A glutamate projects from a helix of the target, the COX assembly mitochondrial protein, and meets the third heavy-chain loop of an antibody Fv. Its carboxylate can accept hydrogen bonds from side chains and backbone alike. Around it lies a mostly helical surface of mixed charged and aliphatic residues.

Target: MDSANPDDFLRHVEKDVLIPKIMREKARVLCSDKVEVFTKCCQENGILMPVKCRSENAALKECLIAHYKDPALFEECKQEYLKEREEFRKTGIPLKKRQQQKEANSI

Starting Fv: VH: QVQLVESGGGLIQPGGSLRLSCAASGFTFSKSSMSWVRQAPGKGLEWVSVIYSSGNTYYADSVKGRFTISRDNSKNTLYLQMNSLRAEDTAVYYCARDSVLTRSFDYWGQGTLVTVSS VL: QSALTQPPSASGSPGQSVTISCTGTSSEVISLALLSWYQQHPGKAPKLMIYEASKRPSGVPDRFSGSKSGNTASLTVSGLQAEDEADYYCSSYISSLNAYVFGGGTKLTVL

All structures and binding effects here are model predictions, and experiments might show otherwise. Binder residues carry HC or LC for the heavy or light chain, and unprefixed residues belong to the target. Numbering is sequential along each chain.

The glutamate is E76, and at the outset HC S99, HC V100 and HC L101 in CDR-H3 all hydrogen bond to it. HC K31 forms salt bridges with D8 and E75, while the light chain covers V29 to K40. Each mutant is built on and compared with the current lead, initially this Fv.

We begin with HC F29R, at a CDR-H1 phenylalanine with no steady target contact. The edit is predicted to be deleterious. The arginine finds no partner on the target, and HC K31 loses its salt bridge to E75. Phenylalanine here commonly anchors the loop in the antibody's core, so a charged replacement may disturb its neighbors.

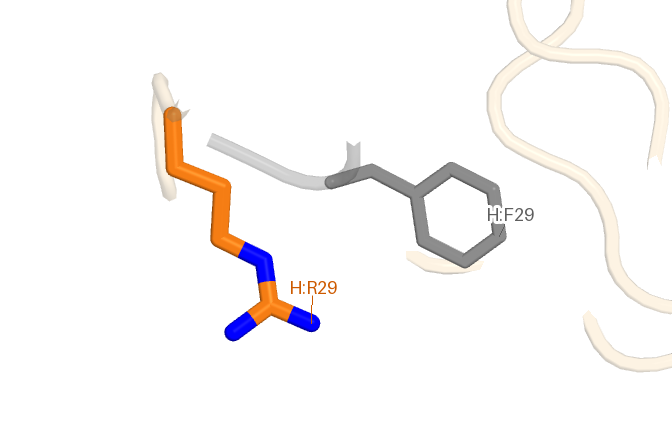
HC F29R, with the old binder laid onto the new pose and no target residue near enough to draw; close-ups show old side chains in gray, new ones in orange and target residues in blue. Throughout, dashed lines are the polar contacts of just the one model drawn; the text follows the consensus of the predictions, so the two can differ.

HC S99G removes a hydroxyl bonded to E76, and LC S31N replaces a CDR-L1 serine that bonds to S32 and lies against S32 and D33. The pair is predicted to be neutral. Glycine only grazes E76, while asparagine keeps the S32 bond and adds one to the L30 backbone. Elsewhere, new packing on A72 and L73 accompanies lost polar contacts to E75 and D33, so gains and losses may cancel.

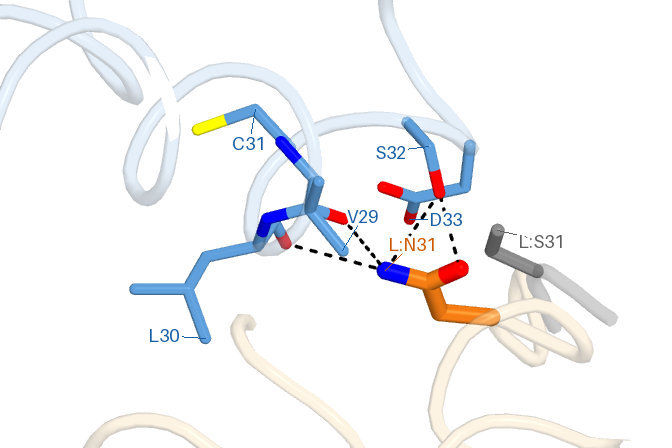
LC S31N with target V29, L30, C31, S32 and D33.

LC E28T replaces a CDR-L1 glutamate that rests on V37 and forms a salt bridge with K40. The model finds this tolerated. Threonine makes no lasting contact, but LC V29 takes over at V37. The salt bridge seems dispensable, as exposed ion pairs often are when water competes for both charges.

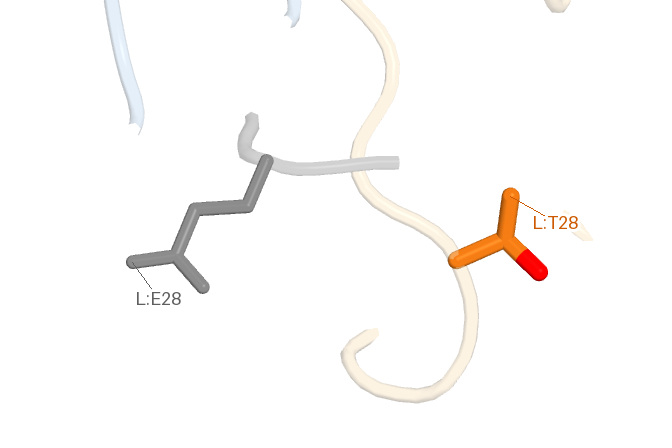
LC E28T, with the old binder laid onto the new pose and no target residue close enough to appear.

The next mutant combines HC S99N, at the serine bonded to E76, with LC L34I, at a CDR-L1 leucine lying across V29 and L30. Predicted affinity decreases sharply. The model cannot place the antibody reliably, so there are no new contacts to read. Either the amide or the shifted branch point of isoleucine could be responsible.

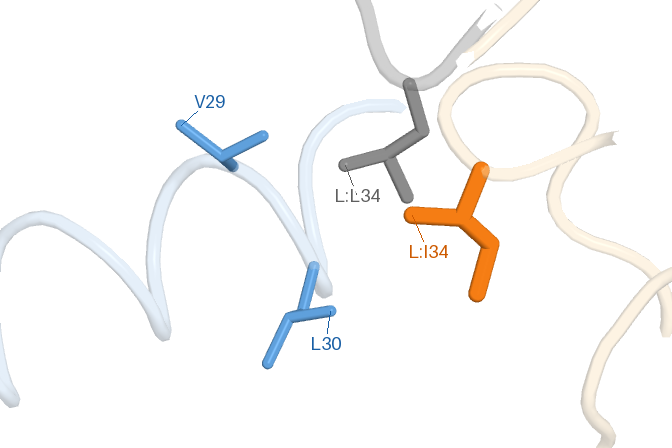
LC L34I beside target V29 and L30.

HC S99N again replaces the serine at E76, now with HC R103T, at a CDR-H3 arginine that leans on L30 and hydrogen bonds to H67. This mutant is far less likely to bind, by the model. No dependable pose emerges. Threonine probably lacks arginine's reach, but the asparagine shared with the previous mutant is also a suspect.

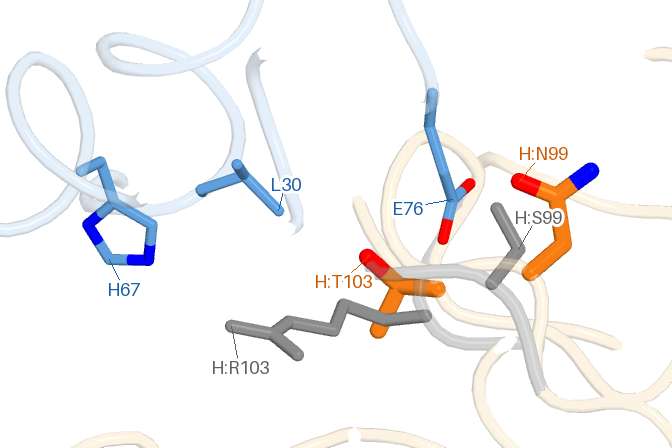
HC R103T and HC S99N laid onto the earlier design's pose, with target L30, H67 and E76.

HC S53I enlarges a CDR-H2 serine that just brushes A72. It is predicted to be severely damaging, and the binding geometry becomes uncertain. So faint a contact does not explain the loss, though a bulky, branched side chain might crowd the interface or distort the loop.

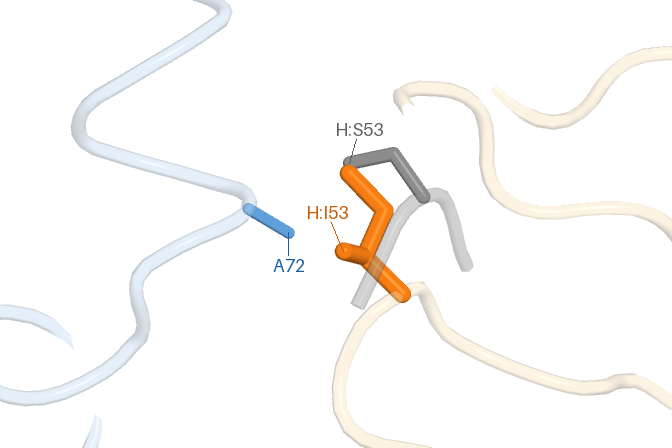
HC S53I next to target A72.

In CDR-L1, LC S27N alters a serine at the fringe of D33, E36 and K40, while LC L34F replaces the leucine on V29 and L30. Together they are predicted to be strongly deleterious. No trustworthy pose remains. A rigid ring may fit this aliphatic patch poorly, although the asparagine's part is unknown.

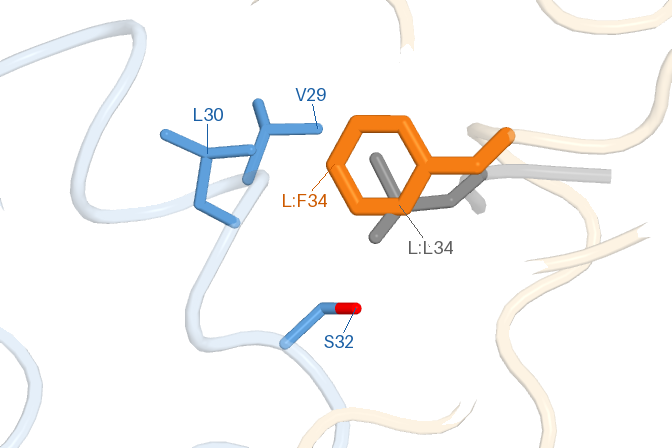
LC L34F with target V29, L30 and S32.

HC L101V shortens a leucine that packs against K26 and E76 and bonds to E76 through its backbone. Predicted affinity is essentially unchanged. Valine keeps both packing contacts, though the backbone bond is no longer seen. Leucine's full bulk appears unnecessary between these charged residues.

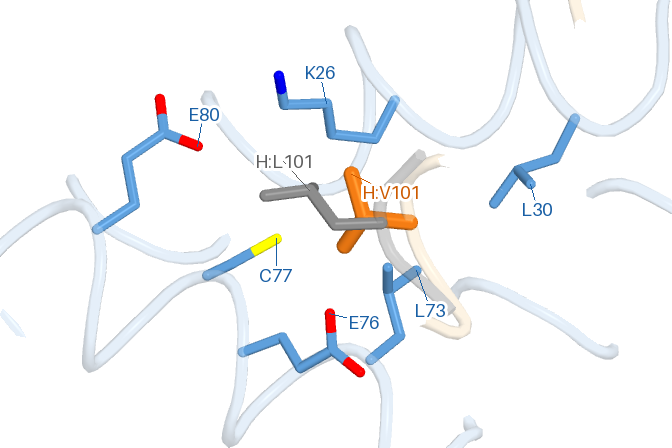
HC L101V among target K26, L30, L73, E76, C77 and E80.

LC S31T adds a methyl to the serine at S32 and D33, and LC S95V replaces a CDR-L3 serine hydrogen bonded to D33 and K34. By the model, binding becomes much less likely, and no pose is convincing. Valine cannot make side-chain hydrogen bonds, and both edits branch close to the backbone, so lost polarity and crowding are each plausible.

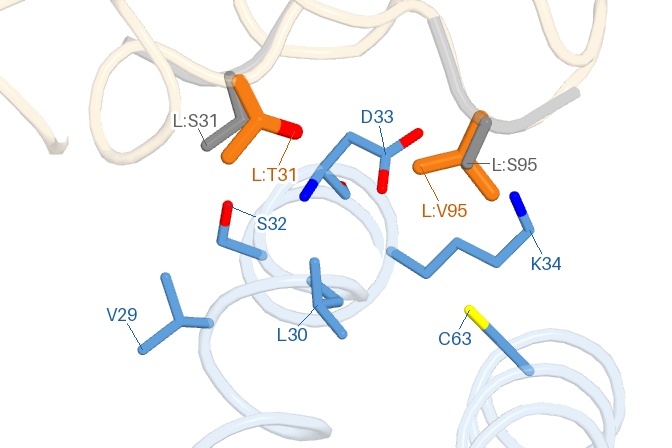
LC S31T and LC S95V laid onto the earlier design's pose, with target V29, L30, S32, D33, K34 and C63.

HC L101S puts a small polar residue in place of the leucine that contacts K26 and E76. This edit is predicted to be advantageous. Serine preserves the packing and the backbone bond, and adds a side-chain hydrogen bond to E76. A hydroxyl can satisfy a carboxylate as neither leucine nor valine can, which probably explains the gain. This mutant becomes the current lead.

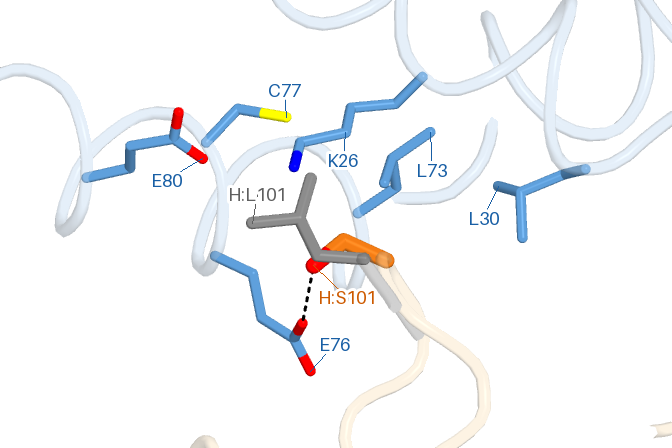
HC L101S among target K26, L30, L73, E76, C77 and E80.

HC S101K replaces that new serine at K26 and E76, alongside LC S31T at the serine bonded to S32. Predicted affinity decreases steeply, leaving no reliable pose. Lysine might pair with E76, but it is long and brings positive charge toward K26. The threonine could equally be the cause.

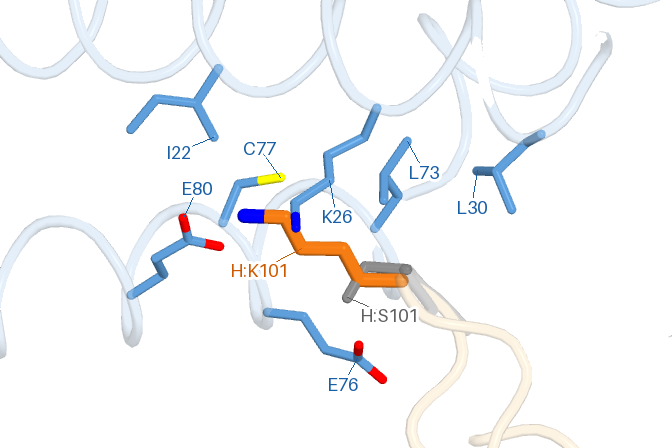
HC S101K laid onto the earlier design's pose, with target I22, K26, L30, L73, E76, C77 and E80.

HC K31H replaces a CDR-H1 lysine that pairs with E75 but sits near the like-charged K78, and HC S99V removes the position 99 hydroxyl bonded to E76. The combination is predicted to be beneficial and is carried forward as the current lead. Histidine packs against E75 and Q79 and hydrogen bonds to Q79, while valine hardly reaches E76. HC Y52 settles onto A72 and HC S54 onto P71, although HC S101 loses its packing on E76 and LC S95 its bond to D33. Relief of repulsion and broader packing may both help, but neither edit can be credited alone.

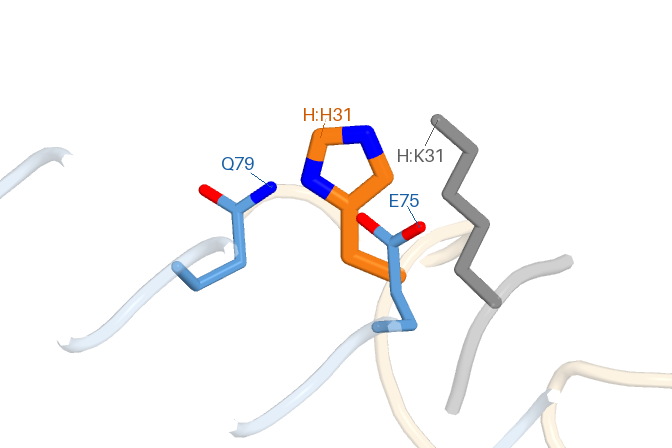
HC K31H with target E75 and Q79.

HC R103Y changes the arginine that, in the current lead, rests against L30. The model predicts a large decrease in affinity and offers no credible pose. Since the mutant containing threonine here also fared badly, the site may need arginine's long, flexible stem, its charge, or both.

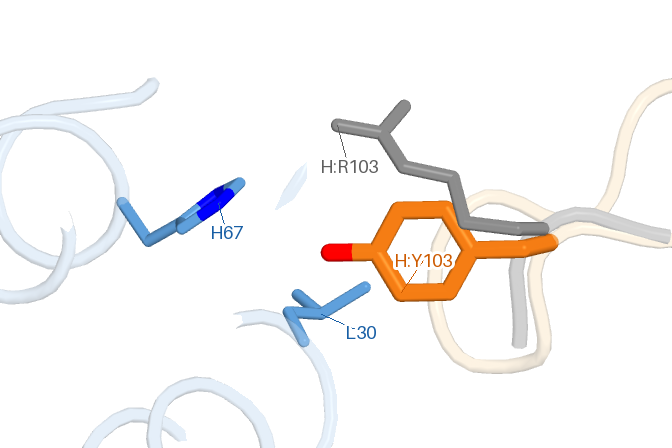
HC R103Y laid onto the earlier design's pose, with target L30 and H67.

LC S27D and LC A33G alter CDR-L1 residues with only glancing contacts, the serine to D33 and E36 and the alanine to S32. The pair is predicted to be highly damaging. Aspartate has no steady partner, and glycine just skims V29. These contacts explain little, though added negative charge near two acids and a more flexible loop could both be costly.

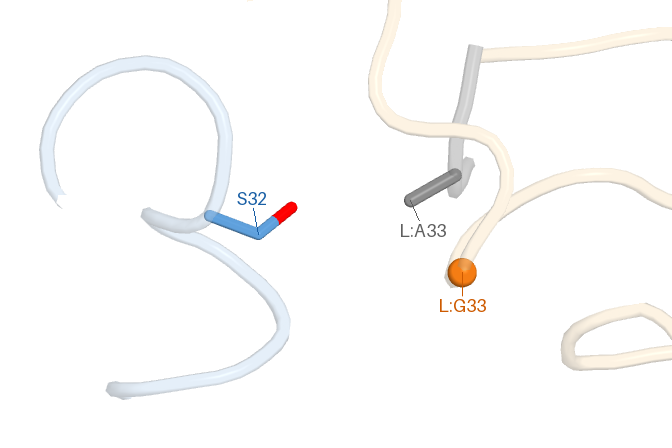
LC A33G near target S32.

HC Y52N removes the CDR-H2 ring on A72, and LC L34Y replaces the leucine on V29 and L30. This mutant is less likely to bind, by the model. Asparagine loses hold of the target, tyrosine keeps only L30, and the pose shifts. HC H31 leaves Q79 for P71, which HC S54 releases, while HC S53 bonds to D70 and HC V99 packs against E76. The new contacts apparently fail to replace the old fit.

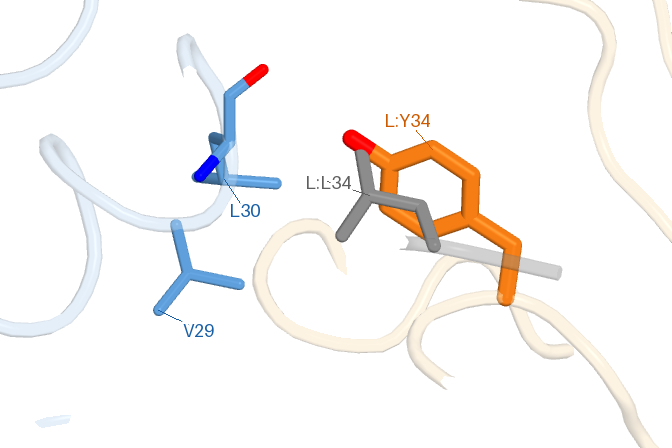
LC L34Y beside target V29 and L30.

HC S101E replaces the serine bonded to E76, and LC S31T the serine bonded to S32 and touching D33. The predicted effect is severely deleterious, with no well-defined pose. Glutamate could repel E76. However, all three mutants containing LC S31T fare this badly, so we cannot pin the loss on the charge at HC 101.

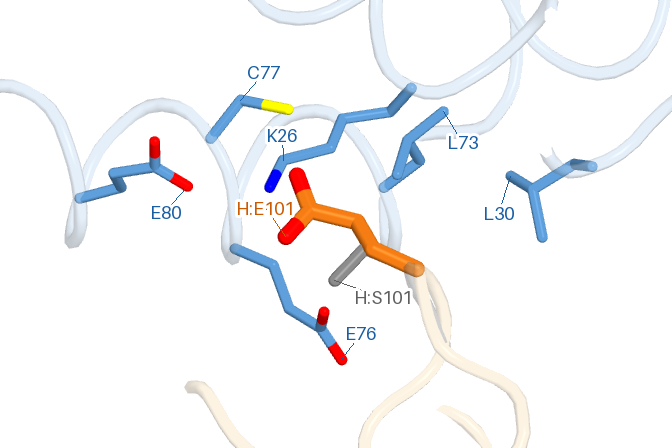
HC S101E laid onto the earlier design's pose, with target K26, L30, L73, E76, C77 and E80.

HC Y52W enlarges the ring on A72, while LC S95H replaces the serine bonded to K34. Predicted affinity decreases. Tryptophan covers D70 as well as A72, histidine bonds to the L30 backbone instead of K34, and LC L34 loses touch with V29. The larger side chains may gain contacts at the expense of the light chain's seating.

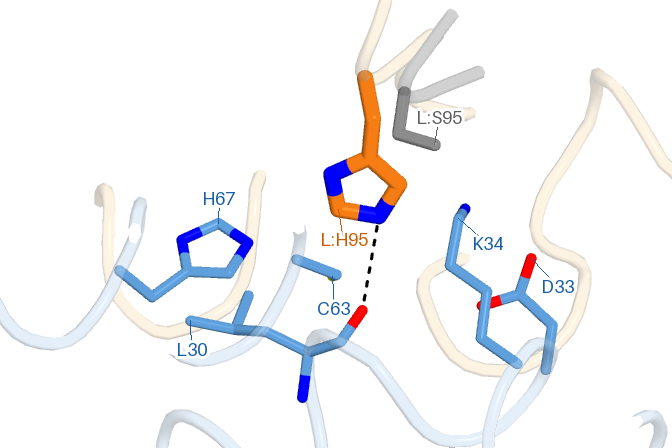
LC S95H with target L30, D33, K34, C63 and H67.

HC S101L restores leucine in place of the serine that touches K26 and bonds to E76 through both side chain and backbone. The reversal is predicted to be damaging. Leucine packs against K26, L73 and E76 and keeps the backbone bond, but loses the side-chain one. That supports the inference that the hydroxyl is worth more here than extra packing.

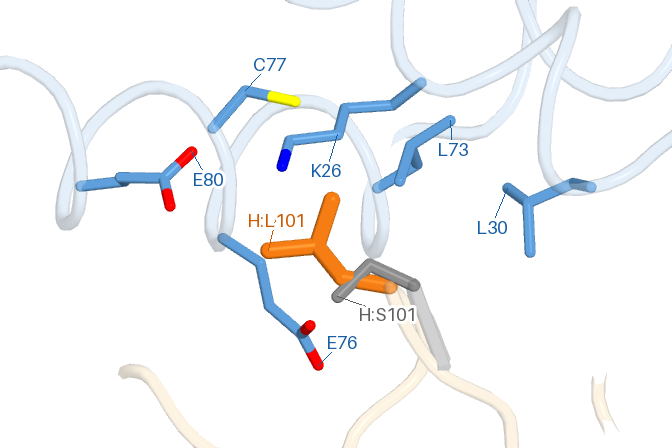
HC S101L among target K26, L30, L73, E76, C77 and E80.

The best design overall carries HC K31H, HC S99V and HC L101S. Its predicted binding is far better than that of the starting Fv, and the model has moderate confidence in its interface.

Final Fv: VH: QVQLVESGGGLIQPGGSLRLSCAASGFTFSHSSMSWVRQAPGKGLEWVSVIYSSGNTYYADSVKGRFTISRDNSKNTLYLQMNSLRAEDTAVYYCARDVVSTRSFDYWGQGTLVTVSS VL: QSALTQPPSASGSPGQSVTISCTGTSSEVISLALLSWYQQHPGKAPKLMIYEASKRPSGVPDRFSGSKSGNTASLTVSGLQAEDEADYYCSSYISSLNAYVFGGGTKLTVL

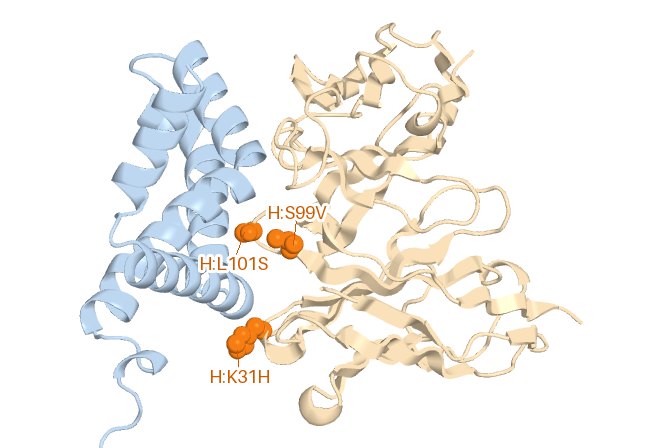
The final complex, with the target in pale blue, the binder in pale orange and side chains that differ from the start as orange spheres.

For this target, the predictions favor hydrogen bonds to E76 from the backbone of HC V100 and HC S101, reinforced by the small hydroxyl side chain at HC 101. Histidine at HC 31 suits E75 and Q79 when accompanied by valine at HC 99. Beside them, HC Y52 offers a ring to A72 and HC S54 a small side chain to P71. The V29 and L30 patch appears best served by leucine at LC 34, with the long arginine at HC 103 also on L30. Small polar residues at LC 31 and LC 95 supply bonds to S32 and K34, whereas the salt bridge to K40 looks optional.

On single-edit evidence, the predictions argue against arginine at HC 29, isoleucine at HC 53 and tyrosine at HC 103. With less certainty, because these edits came in pairs, they discourage threonine at LC 31, asparagine at HC 99, charge at HC 101, replacing LC L34, HC Y52 or LC S95, and combining LC S27D with LC A33G.